User: The target is isochorismatase, with this sequence: MSQGKLIYDIADFYAEIAAILRITTEELAEFESPQEAGVDSVRLLTLSEKWRKRGIDVSFMELAERPGFTAWWELLSARMPVTECEHP

The starting nanobody, numbered sequentially along the chain, is: QVQLVESGGGLVQAGGSLRLSCAASGYTSDDYDFGWFRQAPGKEREGVAAMLTKGGLTLYADSVKGRFTISRDKGKNTVYLQMDSLKPEDTATYYCAAFPNHGGPGGEFQWGQGTQVTVSS

Predicted starting complex, target first:
């Protein structure tokens, strides 16, 4: 049975950021932005690579130019792959 | 707050070279990594090169690999973009950016006001 919809949700997004920072999602929620929570350039690169491996084609530089969790989630959401088989 | 001032832009013929400079002040450059972005008229801003101090990692857009080199002079608090083999499609306003590298206060990225590069055929 094909699933042609998003399988990565906003909870997964926050969990991945919290994991790279080695904090809980509850602790992450205390911050206004990834940068204030401690996402530096090195962690930003790591996140971009993890998301690209998942098929969410976002780059370090695209994330770097966007402030805040909401803008990041909007970018990821727009880049989510549609998973379906097109061969007959 | 880091202040970034780009310089070195200008008009150059295709095949020529140009070196952009970005002077950083306000905080020590050890607290930031740096990058170059560009925006041509009617296009979205795109990343060109970045230099991450930990591990000595450099990143380049595919369109500039082998032609552009990012470098840094820590003594002058200055970041450079050496642009060789320039093409008309490199015409853009070039912006320097500073990225906090350790989650310090005011973790937002900082941007310069830009310098124009025009490559004529």
């Amino acid at each position: 049975m094909s699933q042609g919809k998003l399988i990565y949700d906003i909870a997964d997004f926050y969990a991945e950021i919290a994991a790279i920072l080695r904090i809980t999602t509850e602790e992450l929620a205390e911050f206004e932005s990834p940068q204030e929570a401690g996402v530096d350039s090195v962690r930003l690169l790591t996140l971009s690579e993890k998301w690209r491996k998942r098929g969410i084609d976002v780059s370090f530089m695209e994330l770097a130019e966007r402030p805040g969790f909401t803008a990041w989630w909007e970018l990821l959401s727009a880049r989510m792959p549609v998973t379906e088989c097109e061969h007959p | 707050q880091v202040q970034l001032v780009e310089s070195g832009g200008g008009l150059v013929q295709a095949g020529g070279s140009l070196r952009l400079s970005c002077a950083a002040s306000g905080y020590t450059s050890d607290d930031y990594d740096f990058g170059w972005f560009r925006q041509a008229p009617g296009k979205e801003r795109e990343g060109v090169a970045a230099m991450l101090t930990k591990g000595g990692l450099t990143l380049y857009a595919d369109s500039v690999k082998g032609r552009f080199t990012i470098s840094r002079d820590k003594g002058k608090n200055t970041v450079y973009l050496q642009m060789d083999s320039l093409k008309p499609e490199d015409t853009a306003t070039y912006y320097c950016a500073a990225f906090p590298n350790h989650g310090g206060p005011g973790g937002e990225f900082q941007w310069g006001q830009g310098t124009q590069v025009t490559v004529s055929s």

Expert: Every gain, loss or lack of change described here, like every structure, is a computational estimate rather than a measurement.

User: What does H102F in the nanobody's CDR3 do?

Expert: H102F is predicted to weaken binding. His102 only grazes target Asp40, and the mutant cannot be placed reliably on the target, so the contacts do not explain the loss. The starting nanobody remains the parent sequence, the one on which edits are made.

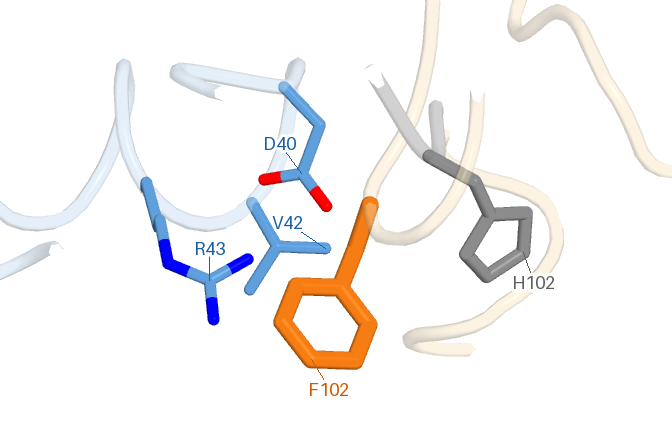
H102F is overlaid on the earlier pose near target Asp40, Val42 and Arg43, with the old side chain gray, the new one orange and target residues blue. Dashes in these pictures mark polar contacts in a single prediction; the discussion ignores those that don't recur across predictions.

User: What about L59F in CDR2?

Expert: The calculation disfavors L59F, so Leu59 stays. The leucine rests against target Phe60, while the mutant has no dependable pose. A larger, more rigid ring may not fit the space beside Phe60.

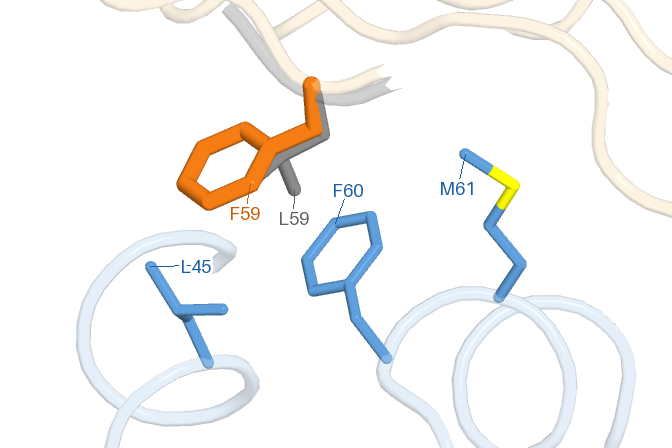
The L59F mutant is superimposed on the earlier pose, with target Leu45, Phe60 and Met61.

User: How does G107M in CDR3 fare?

Expert: This mutant is more likely to bind, by the model, and becomes the parent sequence. Gly107 brushes target Gln35, and Met107 brushes both Gln35 and Glu36. Such light contacts explain little, though replacing a flexible glycine may help steady the loop.

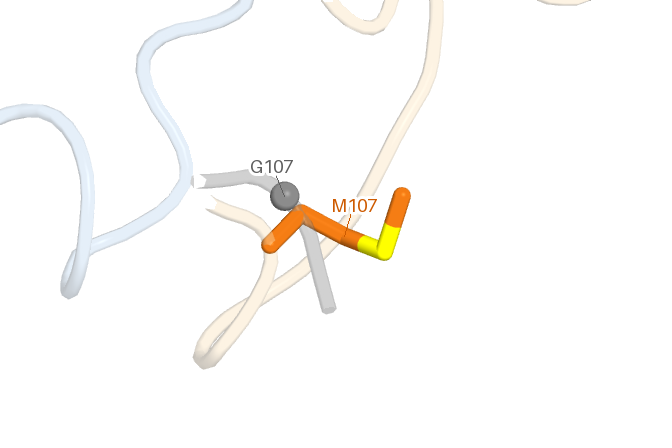
G107M is shown with the old binder laid onto the new pose, and no target residue is near enough to draw.

User: What happens with L52F and L57K together in CDR2?

Expert: The pair is predicted to stabilize the complex, and both edits are carried forward. Leu52 lies against target Leu45 and Phe60, and Phe52 keeps both while also reaching Ser41. Lys57 retains the leucine's contact with target Leu45 and adds a salt bridge to Glu49, as suits a long hydrocarbon stem with a positive tip. Elsewhere, a close approach of like charges between binder Glu108 and target Glu36 disappears. Any of these changes could help, and neither edit can be credited alone.

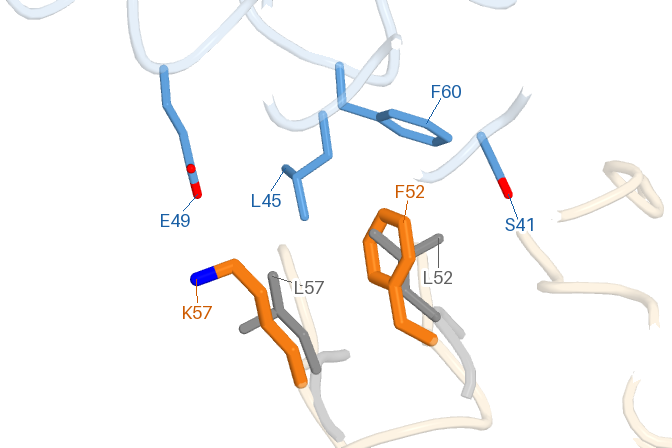
L52F and L57K are shown with target Ser41, Leu45, Glu49 and Phe60.

User: And Y32D in CDR1 combined with P105G in CDR3?

Expert: The combination is strongly disfavored by the calculation, and neither edit is kept. Position 32 has no lasting target contact as either residue. Pro105 has none either, while Gly105 just reaches target Glu36. Two hydrogen bonds involving backbone are lost, from binder Pro100 to target Ser41 and from binder His102 to target Asp40. This suggests a disturbed CDR3, though this mutant cannot show which edit is responsible.

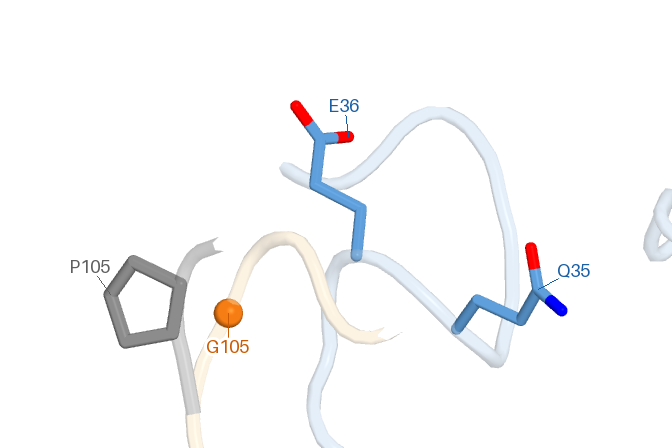
P105G is shown with target Gln35 and Glu36.

User: What does F99I in CDR3 do?

Expert: F99I is predicted to weaken binding greatly and is dropped. Phe99 sits against target Phe60 and Ala64, whereas the mutant has no trustworthy placement. Isoleucine is also hydrophobic, so the ring's reach and flat shape probably matter here.

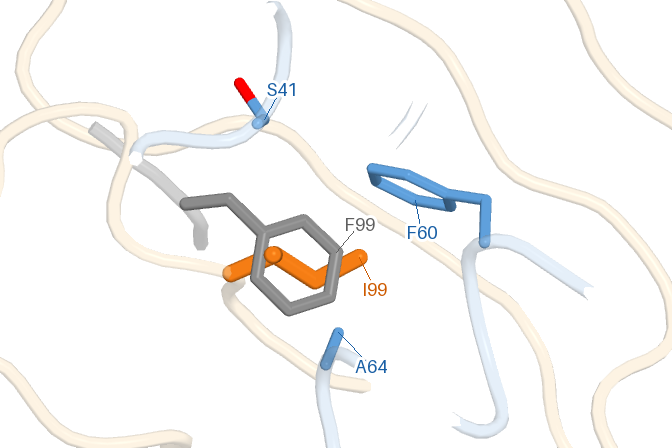
F99I appears beside target Ser41, Phe60 and Ala64.

User: What about Y32D by itself?

Expert: Alone, Y32D makes the nanobody far less likely to bind, by the model, so Tyr32 stays. The tyrosine has no persistent target contact and the mutant's pose is uncertain, leaving no explanation at the interface. Tyr32 may support the binder's own loops. This edit could account for the double mutant's loss, though that does not show P105G to be harmless.

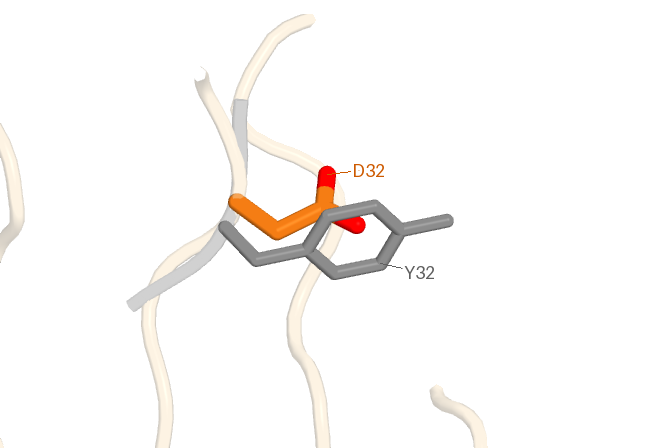
Y32D is shown with no target residue close enough to draw.

User: How does N101Y in CDR3 turn out?

Expert: N101Y is predicted to destabilize the complex severely and is not kept. Asn101 lightly touches target Asp40, Ser41 and Val42, while Tyr101 settles against Val42. Binder Glu44 gains a salt bridge to target Arg66, and binder Phe109 gains contact with Asp40. However, binder Lys57 leaves target Leu45, and His102 loses its backbone hydrogen bond to Asp40. The bulky ring seems to shift the interface at a cost that outweighs the new contacts.

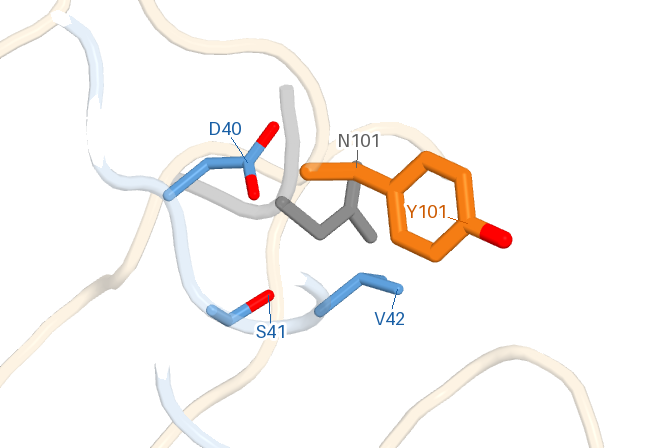
N101Y is drawn with target Asp40, Ser41 and Val42.

User: And D33F in CDR1?

Expert: The calculation heavily disfavors D33F, leaving the parent sequence unchanged. Asp33 lies against target Ser41 and forms a hydrogen bond with it. No reliable pose emerges for the mutant, but a phenylalanine side chain cannot make that bond and may also crowd the serine.

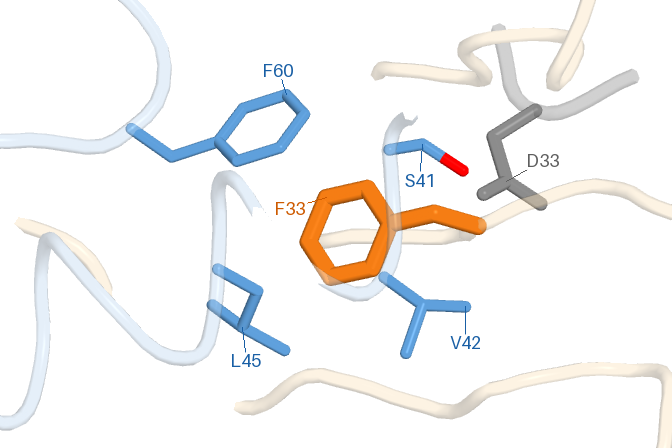
D33F is shown with target Ser41, Val42, Leu45 and Phe60.

User: What is the effect of F52V?

Expert: Much weaker binding is predicted, so Phe52 stays. Its ring spans target Ser41, Leu45 and Phe60. The mutant cannot be positioned with confidence, but valine is plausibly too short to cover that patch.

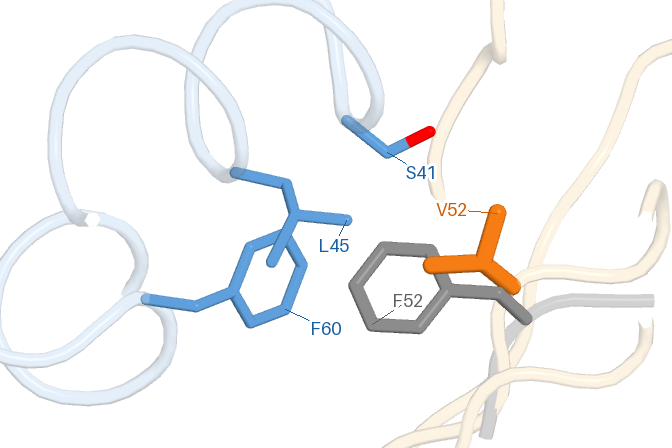
F52V appears with target Ser41, Leu45 and Phe60.

User: What does H102F do on the current parent sequence?

Expert: Here H102F is favored by the calculation and is carried forward. Both His102 and Phe102 make a backbone hydrogen bond to target Asp40, so no new contact explains the gain. The same edit is disfavored in the starting nanobody, which lacks that bond. G107M, L52F and L57K have come in since, and they may seat the loop in a way that accommodates phenylalanine.

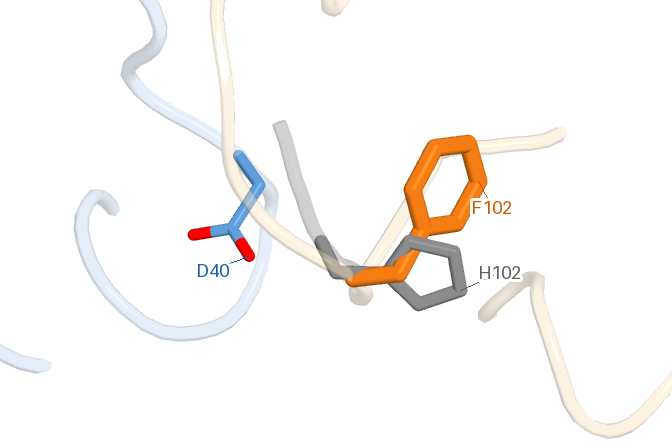
H102F is shown beside target Asp40.

User: What about T28I in CDR1?

Expert: By the model, the T28I mutant is less likely to bind, and it is set aside. Neither threonine nor isoleucine holds a steady contact with the target, so the interface offers no reason for the decline.

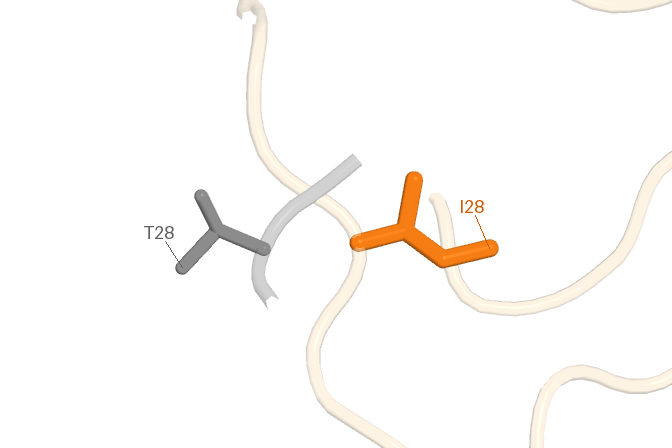
T28I is shown with no target residue within drawing range.

User: How does G103V in CDR3 fare?

Expert: G103V is predicted to destabilize the complex, so Gly103 remains. Its backbone hydrogen bond to target Asp40 gives way to faint valine contacts with Gly38, Asp40 and Arg43. Binder Phe99 also loses contact with target Ser41, and the bond between the backbones of binder Gly106 and target Glu36 disappears. A branched side chain may resist the loop shape that glycine allows.

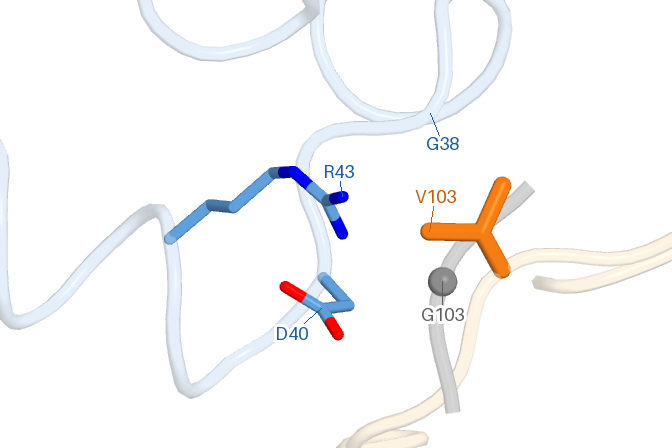
G103V is drawn with target Gly38, Asp40 and Arg43.

User: And F52W?

Expert: F52W is strongly disfavored by the calculation and is discarded. Trp52 still meets target Leu45 and Phe60 but loses the phenylalanine's contact with Ser41. Binder Phe99 loses Ser41 too, and Phe102 loses its backbone hydrogen bond to target Asp40. Taken with the valine result, this suggests a narrow size preference that tryptophan exceeds.

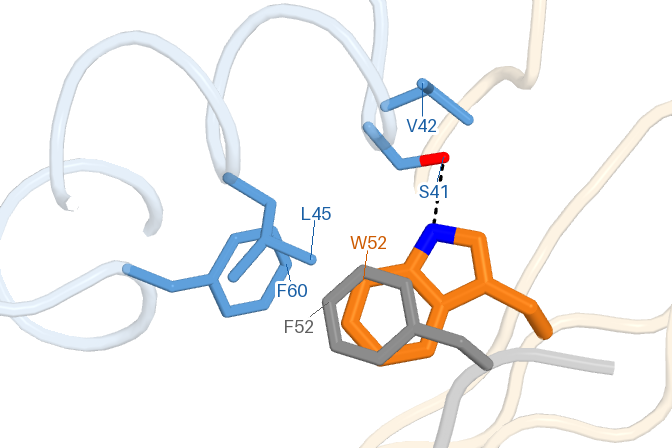
F52W appears with target Ser41, Val42, Leu45 and Phe60.

User: What does G55I in CDR2 do?

Expert: G55I is predicted to strengthen binding and joins the parent sequence. Gly55 has no stable target contact, while Ile55 just reaches target Leu45. It may extend the hydrophobic cover over that residue, though so light a touch is only a partial explanation.

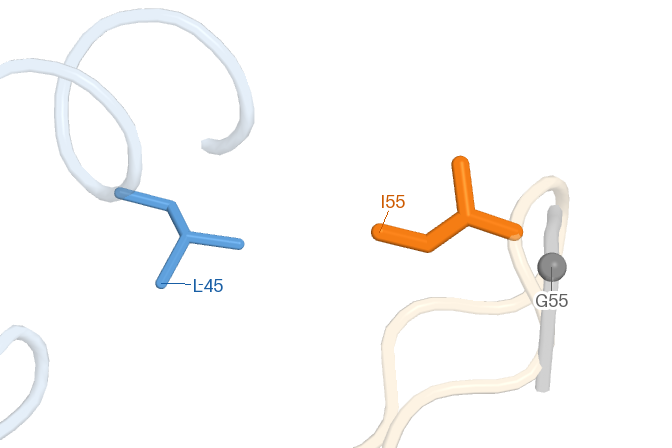
G55I is shown beside target Leu45.

User: What about P105G together with F109M in CDR3?

Expert: This mutant is far less likely to bind, by the model, and neither edit is kept. Pro105 skims target Glu36, Ala37 and Gly38, while Gly105 holds no steady contact. Phe109 nestles against target Gln35, Leu44 and Ala64, whereas Met109 keeps only Ala64 and adds Glu65. Backbone hydrogen bonds also vanish from binder Gly103, Gly106 and Met107 to target Asp40, Glu36 and Gln35, respectively. Losing a rigid proline, an aromatic anchor or both may loosen the loop, but their effects cannot be separated.

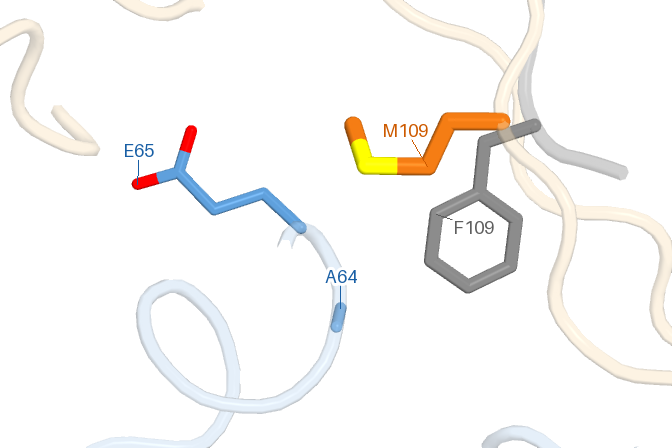
F109M is shown with target Ala64 and Glu65, with the old binder laid onto the new pose.

User: Which design is best overall?

Expert: The design carrying L52F, G55I, L57K, H102F and G107M is strongly favored over the start by the calculation, with moderate confidence in its predicted interface. Its sequence is: QVQLVESGGGLVQAGGSLRLSCAASGYTSDDYDFGWFRQAPGKEREGVAAMFTKIGKTLYADSVKGRFTISRDKGKNTVYLQMDSLKPEDTATYYCAAFPNFGGPGMEFQWGQGTQVTVSS

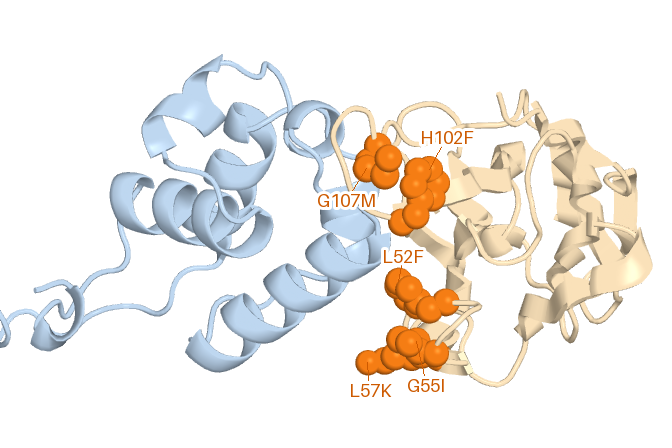
The whole final complex is shown with the target pale blue, the binder pale orange and the side chains that differ from the start as orange spheres.

User: What does this target want from a binder?

Expert: The predictions favor well-fitted hydrophobic side chains against the target's helices. Binder Phe52 covers target Ser41, Leu45 and Phe60, Phe99 covers Ser41, Phe60 and Ala64, and Phe109 meets Gln35, Leu44 and Ala64. Around them, binder Ala50, Leu59, Phe37 and Trp111 line the surface formed by target Phe60, Met61 and Glu65.

The favored polar contacts are a hydrogen bond from binder Asp33 to target Ser41 and salt bridges from binder Lys57 and Glu44 to target Glu49 and Arg66, respectively. In CDR3, Pro100, Phe102, Gly103, Gly106 and Met107 make backbone hydrogen bonds along target Ser41, Asp40, Glu36 and Gln35. In the final model, Met107 also lies against target Gly38, Val39 and Asp40. Isoleucine is favored over glycine at binder position 55, and phenylalanine at 102 only with the earlier edits in place.

On the binder, the predictions argue against valine or tryptophan at 52, isoleucine at 99, bulky rings at 33, 59 or 101, valine at 103, and P105G paired with F109M. They also favor keeping Thr28 and Tyr32, even though neither steadily touches the target.